Target, a putative restriction endonuclease domain-containing protein from Cyanophyceae: MLTTKPRFQTFKEYLKYDDNSDKLYELFNGKLIEITPESGLNIEIANFLFLKFASLVGHRRVRGHGLELEVRGEPKNRYPDLTIIREEHIQQLSKRNTIRLFMSPPLLVVEVVSPGDIQRERDYIAKRIQYQDCCIPEILDC

Starting minibinder, 63 residues: MSKALLIRLLYAPSDGDEDDIVEINLTLSPPPDPELAAFLRKSFTPEEAQEHPDIIAEIVEAD

The two are predicted to dock like this:
Amino acid sequence: MLTTKPRFQTFKEYLKYDDNSDKLYELFNGKLIEITPESGLNIEIANFLFLKFASLVGHRRVRGHGLELEVRGEPKNRYPDLTIIREEHIQQLSKRNTIRLFMSPPLLVVEVVSPGDIQRERDYIAKRIQYQDCCIPEILDC
Amino acid sequence: MSKALLIRLLYAPSDGDEDDIVEINLTLSPPPDPELAAFLRKSFTPEEAQEHPDIIAEIVEAD
Repeated sequence: MLTTKPRFQTFKEYLKYDDNSDKLYELFNGKLIEITPESGLNIEIANFLFLKFASLVGHRRVRGHGLELEVRGEPKNRYPDLTIIREEHIQQLSKRNTIRLFMSPPLLVVEVVSPGDIQRERDYIAKRIQYQDCCIPEILDC
Repeated sequence: MSKALLIRLLYAPSDGDEDDIVEINLTLSPPPDPELAAFLRKSFTPEEAQEHPDIIAEIVEAD
């Protein structure tokens, strides 16, 4: 079968999708965009930060690049390099490592930005704005 | 209604090339957890940089 990706109108519809792969996807304007593998340096920095934060909050509350964070805007989801979650998230995420917008926001989101990513400023700035907005729930519903 | 707290760390690989500097952006949900914020300020000091010579810490609070 050709690798034509399906389309989804909502994040909720996307969450039901399972292609039995280990791939991570962003949902951008209804299309699945596969996330590229992290660099070794990105992983090294994330591991260092994991050790630091786990000493404070414990290993169950520090999540690596596999945590999916629902955000406002497009794409509808991101995968931060590291996330400190809340105690209540441990149970909420037991079956799927996804923080939804209706849940409490994470305590901390970490993004590692390589020199090349800085030069591609639109994605870099958009991601920062989305993480800032994600942490202030429902302010925009007025 | 506080905004998220932003903290920026600069990671410079050991060879000192300015073009290789990596930025690490931390976004704390408001209100910032006081223990976590204090931990961040303590953990990324010049003393910590000596244990990890490639880390240059700069803490910038968001509006």

All structures and outcomes described here are computed predictions, plausible but unverified by experiment.

## Round 1: T27A and I55L

Binder T27, in strand 2, pairs its backbone with target V109 and touches Q132. Binder I55, in helix 2, rests on target F48. The expectation is that these swaps weaken binding, so the starting design remains the baseline.

The pairing and F48 contact survive, but A27 does not reach Q132, and binder N25 loses its hydrogen bond to target Y124. A less well-supported strand may be responsible.

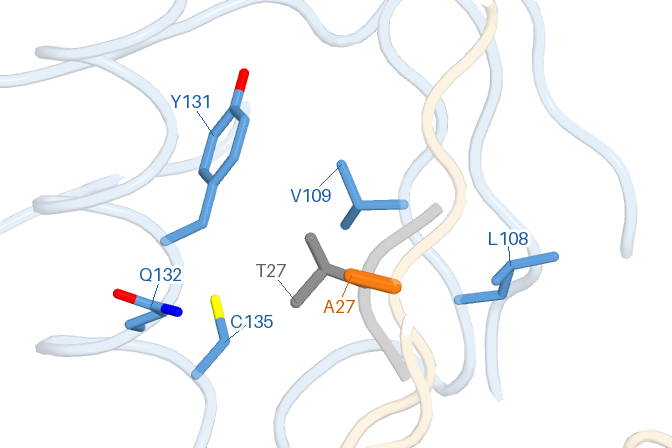
T27A, with the old side chain gray, the new one orange, and target residues including V109, Y131 and Q132 blue. Dashes in these pictures mark polar contacts in a single prediction; the text counts only contacts that most of the models share.

## Round 2: F39W and H52Q

Binder F39, in helix 1, lies against target K52, F53 and L56, while binder H52, in helix 2, has no stable contact. The predicted binding outlook is positive, and both swaps enter the baseline.

W39 keeps the same partners, Q52 reaches target F48, and binder T27 trades target Q132 for Y131. Binder E35 and L36 lose contacts with target L56 and F53, respectively. The larger ring or the added F48 contact could explain the gain.

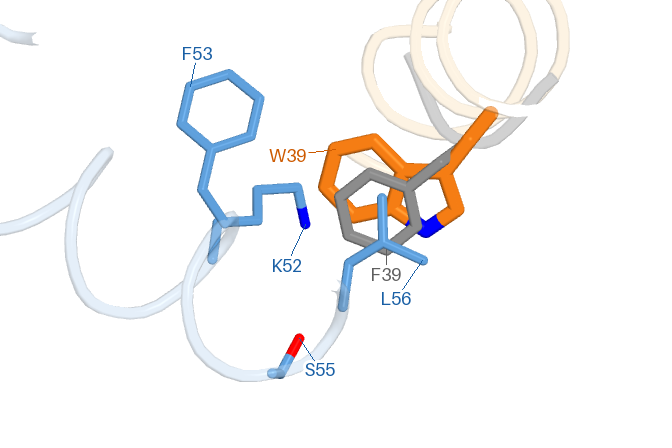
F39W beside target K52, F53 and L56.

## Round 3: L6Q and D63N

Binder L6, in strand 1, touches target Q132, and the binder's terminal D63 has no steady partner. Under this variant, interaction with the target is predicted to be disfavoured, and the baseline stands.

Q6 hydrogen-bonds to target R128, binder E23 bonds to target Y124, and N63 stays free. The new polar contacts, which compete with water, may not repay the lost leucine packing.

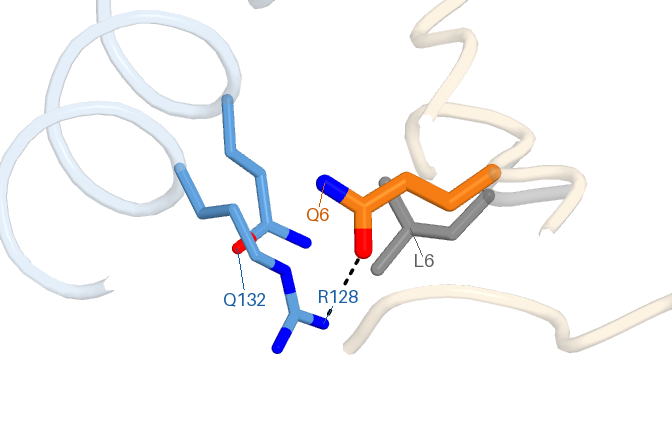
L6Q with target R128 and Q132.

## Round 4: D20A and E23Q

Binder loop residue D20 grazes target P115, and binder E23, in strand 2, pairs with the backbone of target V113. What these swaps do, in the model, is leave binding about as it was. Neither is carried forward.

Both positions keep their contacts, suggesting that neither charge is essential. Elsewhere, binder L36 gains target L108, while binder N25, T27 and P30 lose contacts.

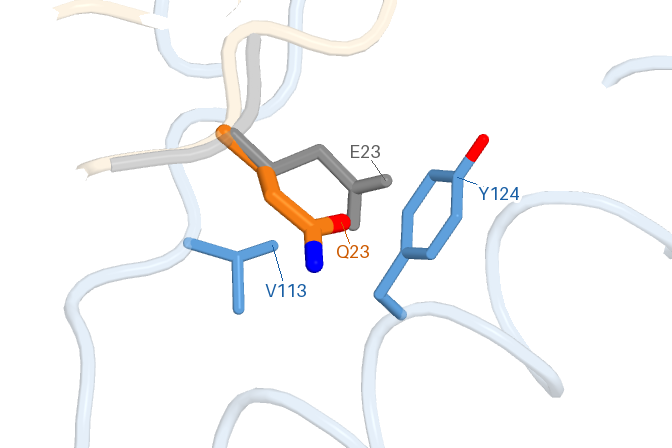
E23Q near target V113 and Y124.

## Round 5: L28Y and I55E

Binder L28, in strand 2, sits against target L108, and binder I55 against target F48. Following these swaps, the binder is predicted to bind far more weakly, and the baseline is retained.

The variant has no reliable placement, so its contacts are unknown. Tyrosine may crowd the strand interface, and glutamate puts a charge beside an aromatic ring. Either could be responsible.

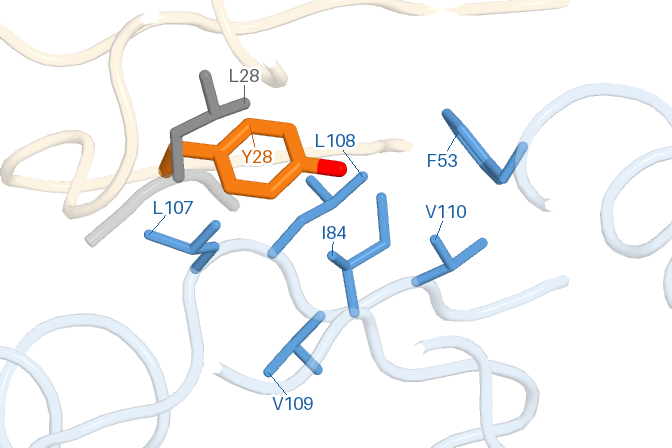
L28Y, overlaid on the earlier pose, among target F53, I84, L107 and L108.

## Round 6: L6I and L40R

Binder L6 contacts target Q132, and binder L40, in helix 1, contacts target F53. The expectation is that this pair greatly weakens binding, so it is dropped.

No dependable bound arrangement emerges. Arginine against a hydrophobic surface seems a likelier cause than the conservative isoleucine, although neither is tested alone.

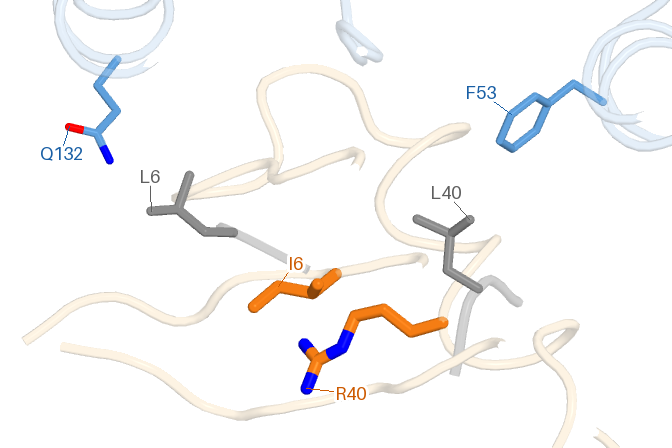
L6I and L40R, overlaid on the earlier pose, with target F53 and Q132.

## Round 7: E23D and F44W

Binder E23 pairs with target V113, while binder loop residue F44 leans on target L49. The computed binding outlook is negative, leaving the baseline unchanged.

D23 keeps the pairing and also packs against V113, W44 stays on L49, and binder L26 and L36 reach target F53. These contacts do not explain the decline.

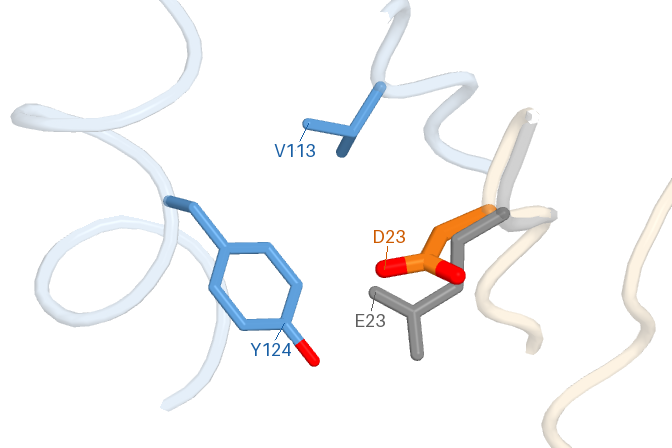
E23D next to target V113 and Y124.

## Round 8: L26F and W39K

Binder L26, in strand 2, touches target L108, and binder W39 covers target K52, F53 and L56. With these swaps, the modelled interaction is disfavoured, and neither is kept.

F26 reaches target F53, L108 and V110. K39 touches L56 and hydrogen-bonds to its backbone, but leaves K52 and F53. In this pose, losing the aromatic cover may outweigh the wider reach of F26.

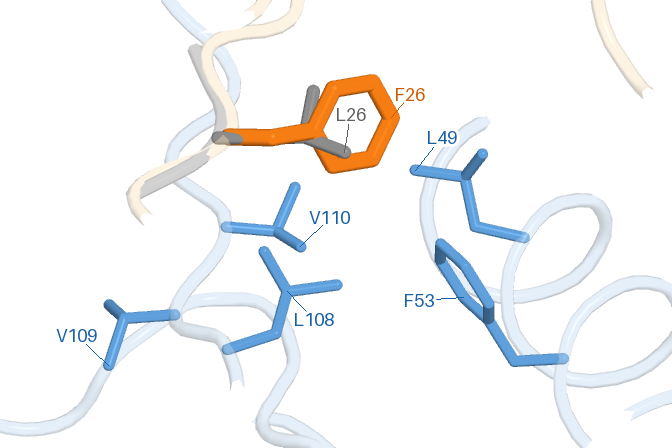
L26F among target L49, F53, L108 and V110.

## Round 9: V22A and L40E

Binder V22, in strand 2, meets target I45, and binder L40 meets target F53. The predicted effect of the pair is to reduce binding sharply. The baseline holds.

The variant cannot be placed with confidence. As in round 6, a charge at position 40 accompanies a large loss, suggesting that F53 needs a nonpolar neighbour. The shorter A22 may also give up useful packing.

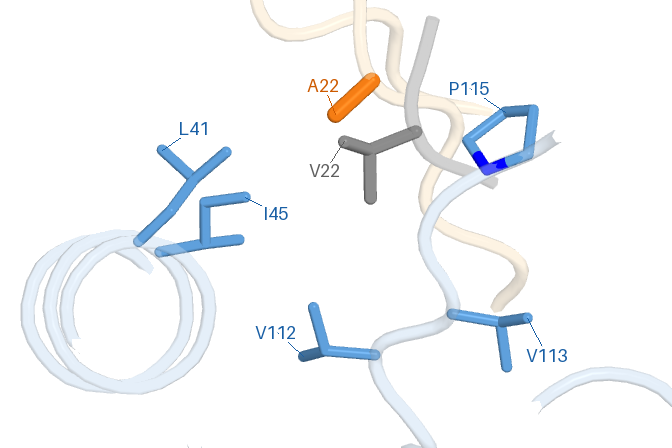
V22A with target L41, I45 and V112.

## Round 10: W39F and L40F

Binder W39 spans target K52, F53 and L56, and its neighbour L40 shares F53. Following these swaps, the binder is expected to bind more weakly, so both are discarded.

Both phenylalanines keep those partners, but binder T27, S29 and P30 lose packing against target Y131, P105 and I136, respectively. Reshaping the helix face may unsettle the end of the strand.

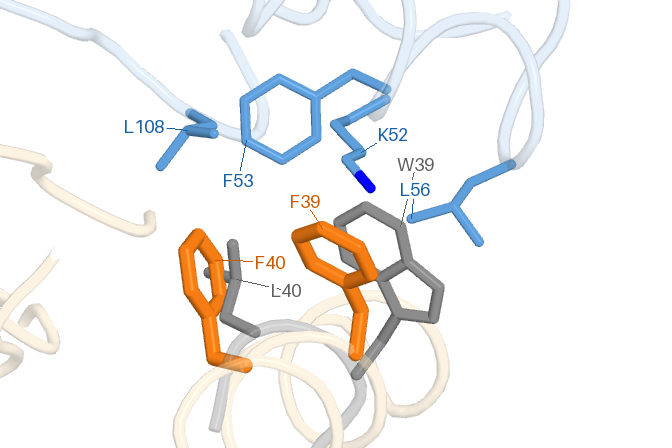
W39F and L40F beside target K52, F53, L56 and L108.

## Round 11: A4E and L36I

Binder loop residue A4 brushes target Q132, and binder L36, in helix 1, rests on target I84. The prediction is that these swaps weaken binding greatly, and the baseline stays.

E4 packs against and hydrogen-bonds to Q132, and I36 adds target L107. However, binder L6 loses Q132, and binder T27 and S29 also lose packing. E4 may displace L6, or the β-branched isoleucine may strain its helix, but the contacts leave the size of the loss unexplained.

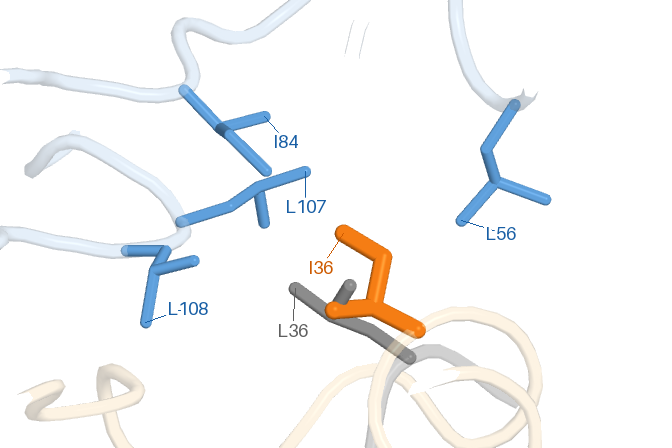
L36I among target L56, I84, L107 and L108.

## Round 12: A4H and I21M

Binder loop residues A4 and I21 only skim target Q132 and P115, respectively. The modelled binding outlook is negative, and neither swap is adopted.

H4 lies against Q132 and hydrogen-bonds to its backbone, while M21 remains peripheral. Binder V22 gains target L41, but binder T27 loses target Y131. That loss also occurs in the neutral round 4, so the cause is unclear.

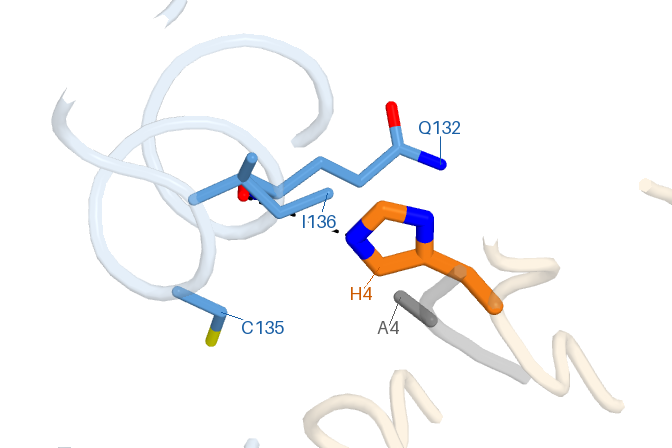
A4H near target Q132, C135 and I136.

## Round 13: A4Y and L36S

Binder A4 lightly touches target Q132, and binder L36 contacts target I84. Under this variant, interaction is predicted to be strongly disfavoured, and the baseline is kept.

The model finds no trustworthy pose. Serine may remove hydrophobic support, or tyrosine may be too bulky. Together with rounds 11 and 12, this suggests a need for a small residue at 4, leucine's shape at 36, or both.

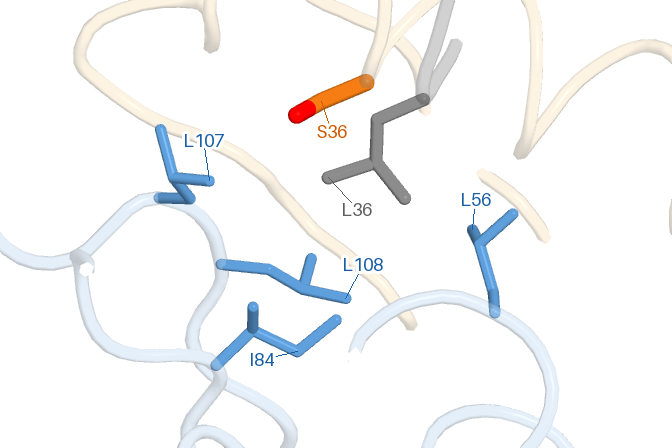
L36S, overlaid on the earlier pose, with target L56, I84 and L107.

## Round 14: W39Y and P53L

Binder W39 lies across target K52, F53 and L56, whereas binder P53, in helix 2, makes no lasting contact. What these swaps do, by prediction, is boost binding substantially. Both join the baseline.

The pose shifts. Y39 has no steady contact, while L53 nestles against target F48, L49, K52 and F53. Binder K3, Y11 and L28 gain target I136, F48 and L107, respectively, as binder S29 and P30 shed some contacts. Leucine plausibly lets helix 2 take over this largely hydrophobic patch, and removing proline may steady that helix, though Y39 could also contribute.

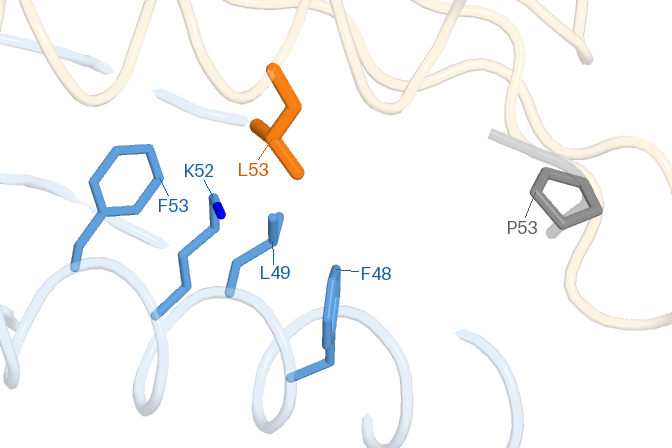
P53L with target F48, L49, K52 and F53, the old binder overlaid on the new pose.

## Round 15: K3L and D63W

In the shifted pose, binder loop residue K3 touches target Q132 and I136. Binder D63 now forms salt bridges with target R61 and R86 and contacts L107. Following these swaps, predicted binding is far weaker, so the baseline stands.

L3 only grazes I136, and W63 keeps L107 without the salt bridges. Binder L28, L53 and V60 lose contacts, although binder V22 and A57 gain some. Lost charge pairing is a likely cause, alongside poorer packing at position 3.

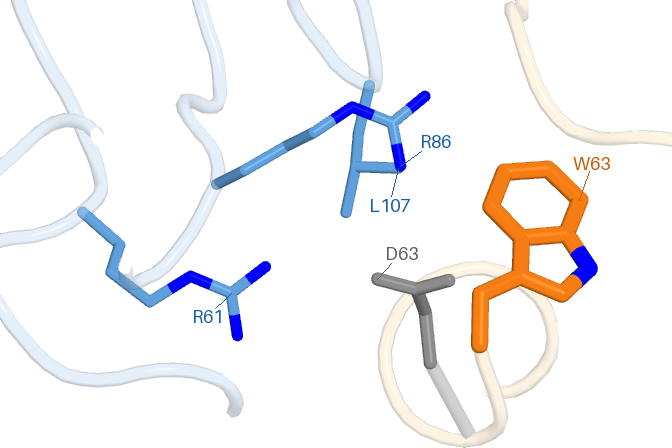
D63W beside target R61, R86 and L107.

## Round 16: L28W and D54E

Binder L28 fits against target L107 and L108, and binder D54, in helix 2, forms a salt bridge with target K52. The expectation is that these swaps severely weaken binding, and neither is retained.

No reliable complex is predicted. Since glutamate preserves the charge, crowding by tryptophan is the likelier cause, consistent with L28Y in round 5.

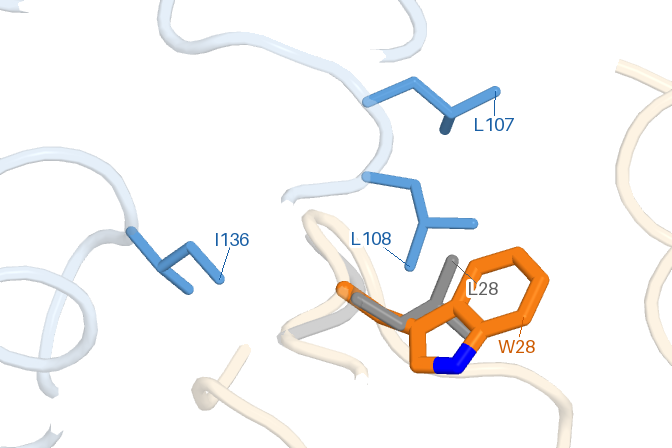
L28W, overlaid on the earlier pose, near target L107, L108 and I136.

## The resulting design

The best design comes from round 14. It carries F39Y, H52Q and P53L relative to the start and is predicted to bind far better.

Final sequence: MSKALLIRLLYAPSDGDEDDIVEINLTLSPPPDPELAAYLRKSFTPEEAQEQLDIIAEIVEAD

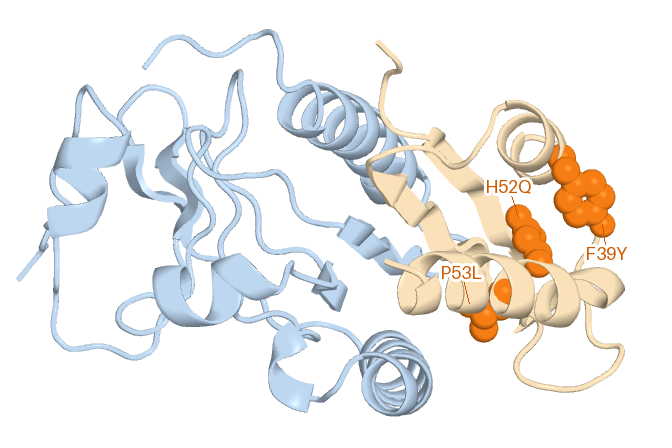
The final complex, with the target pale blue, the binder pale orange, and side chains that differ from the start as orange spheres.

## What the target favours

The predictions favour a binder strand that pairs with the target's own, joining the backbones of binder E23, N25, T27 and S29 to target V113, E111, V109 and L107. Aliphatic side chains support this pairing: binder V22 and I24 cover the region around target I45, while binder L26 and L28 flank target L108. Nearby, binder K3, A4, L6 and T27 gather around target Q132.

The target patch of F48, L49 and F53 favours hydrophobic cover, supplied in the best pose chiefly by binder L53, with Y11, I24, I56 and V60. Acidic residues suit the edges, where binder D54 meets target K52 and binder D63 meets target R61 and R86.

Because the swaps come in pairs, individual preferences remain inferences. The predictions argue against large aromatics at binder position 28, charges at 40 or 55, enlarging A4, replacing L36, and removing the acid at 63 once it reaches the arginines. They favour preserving close nonpolar packing over trading it for extra hydrogen bonds.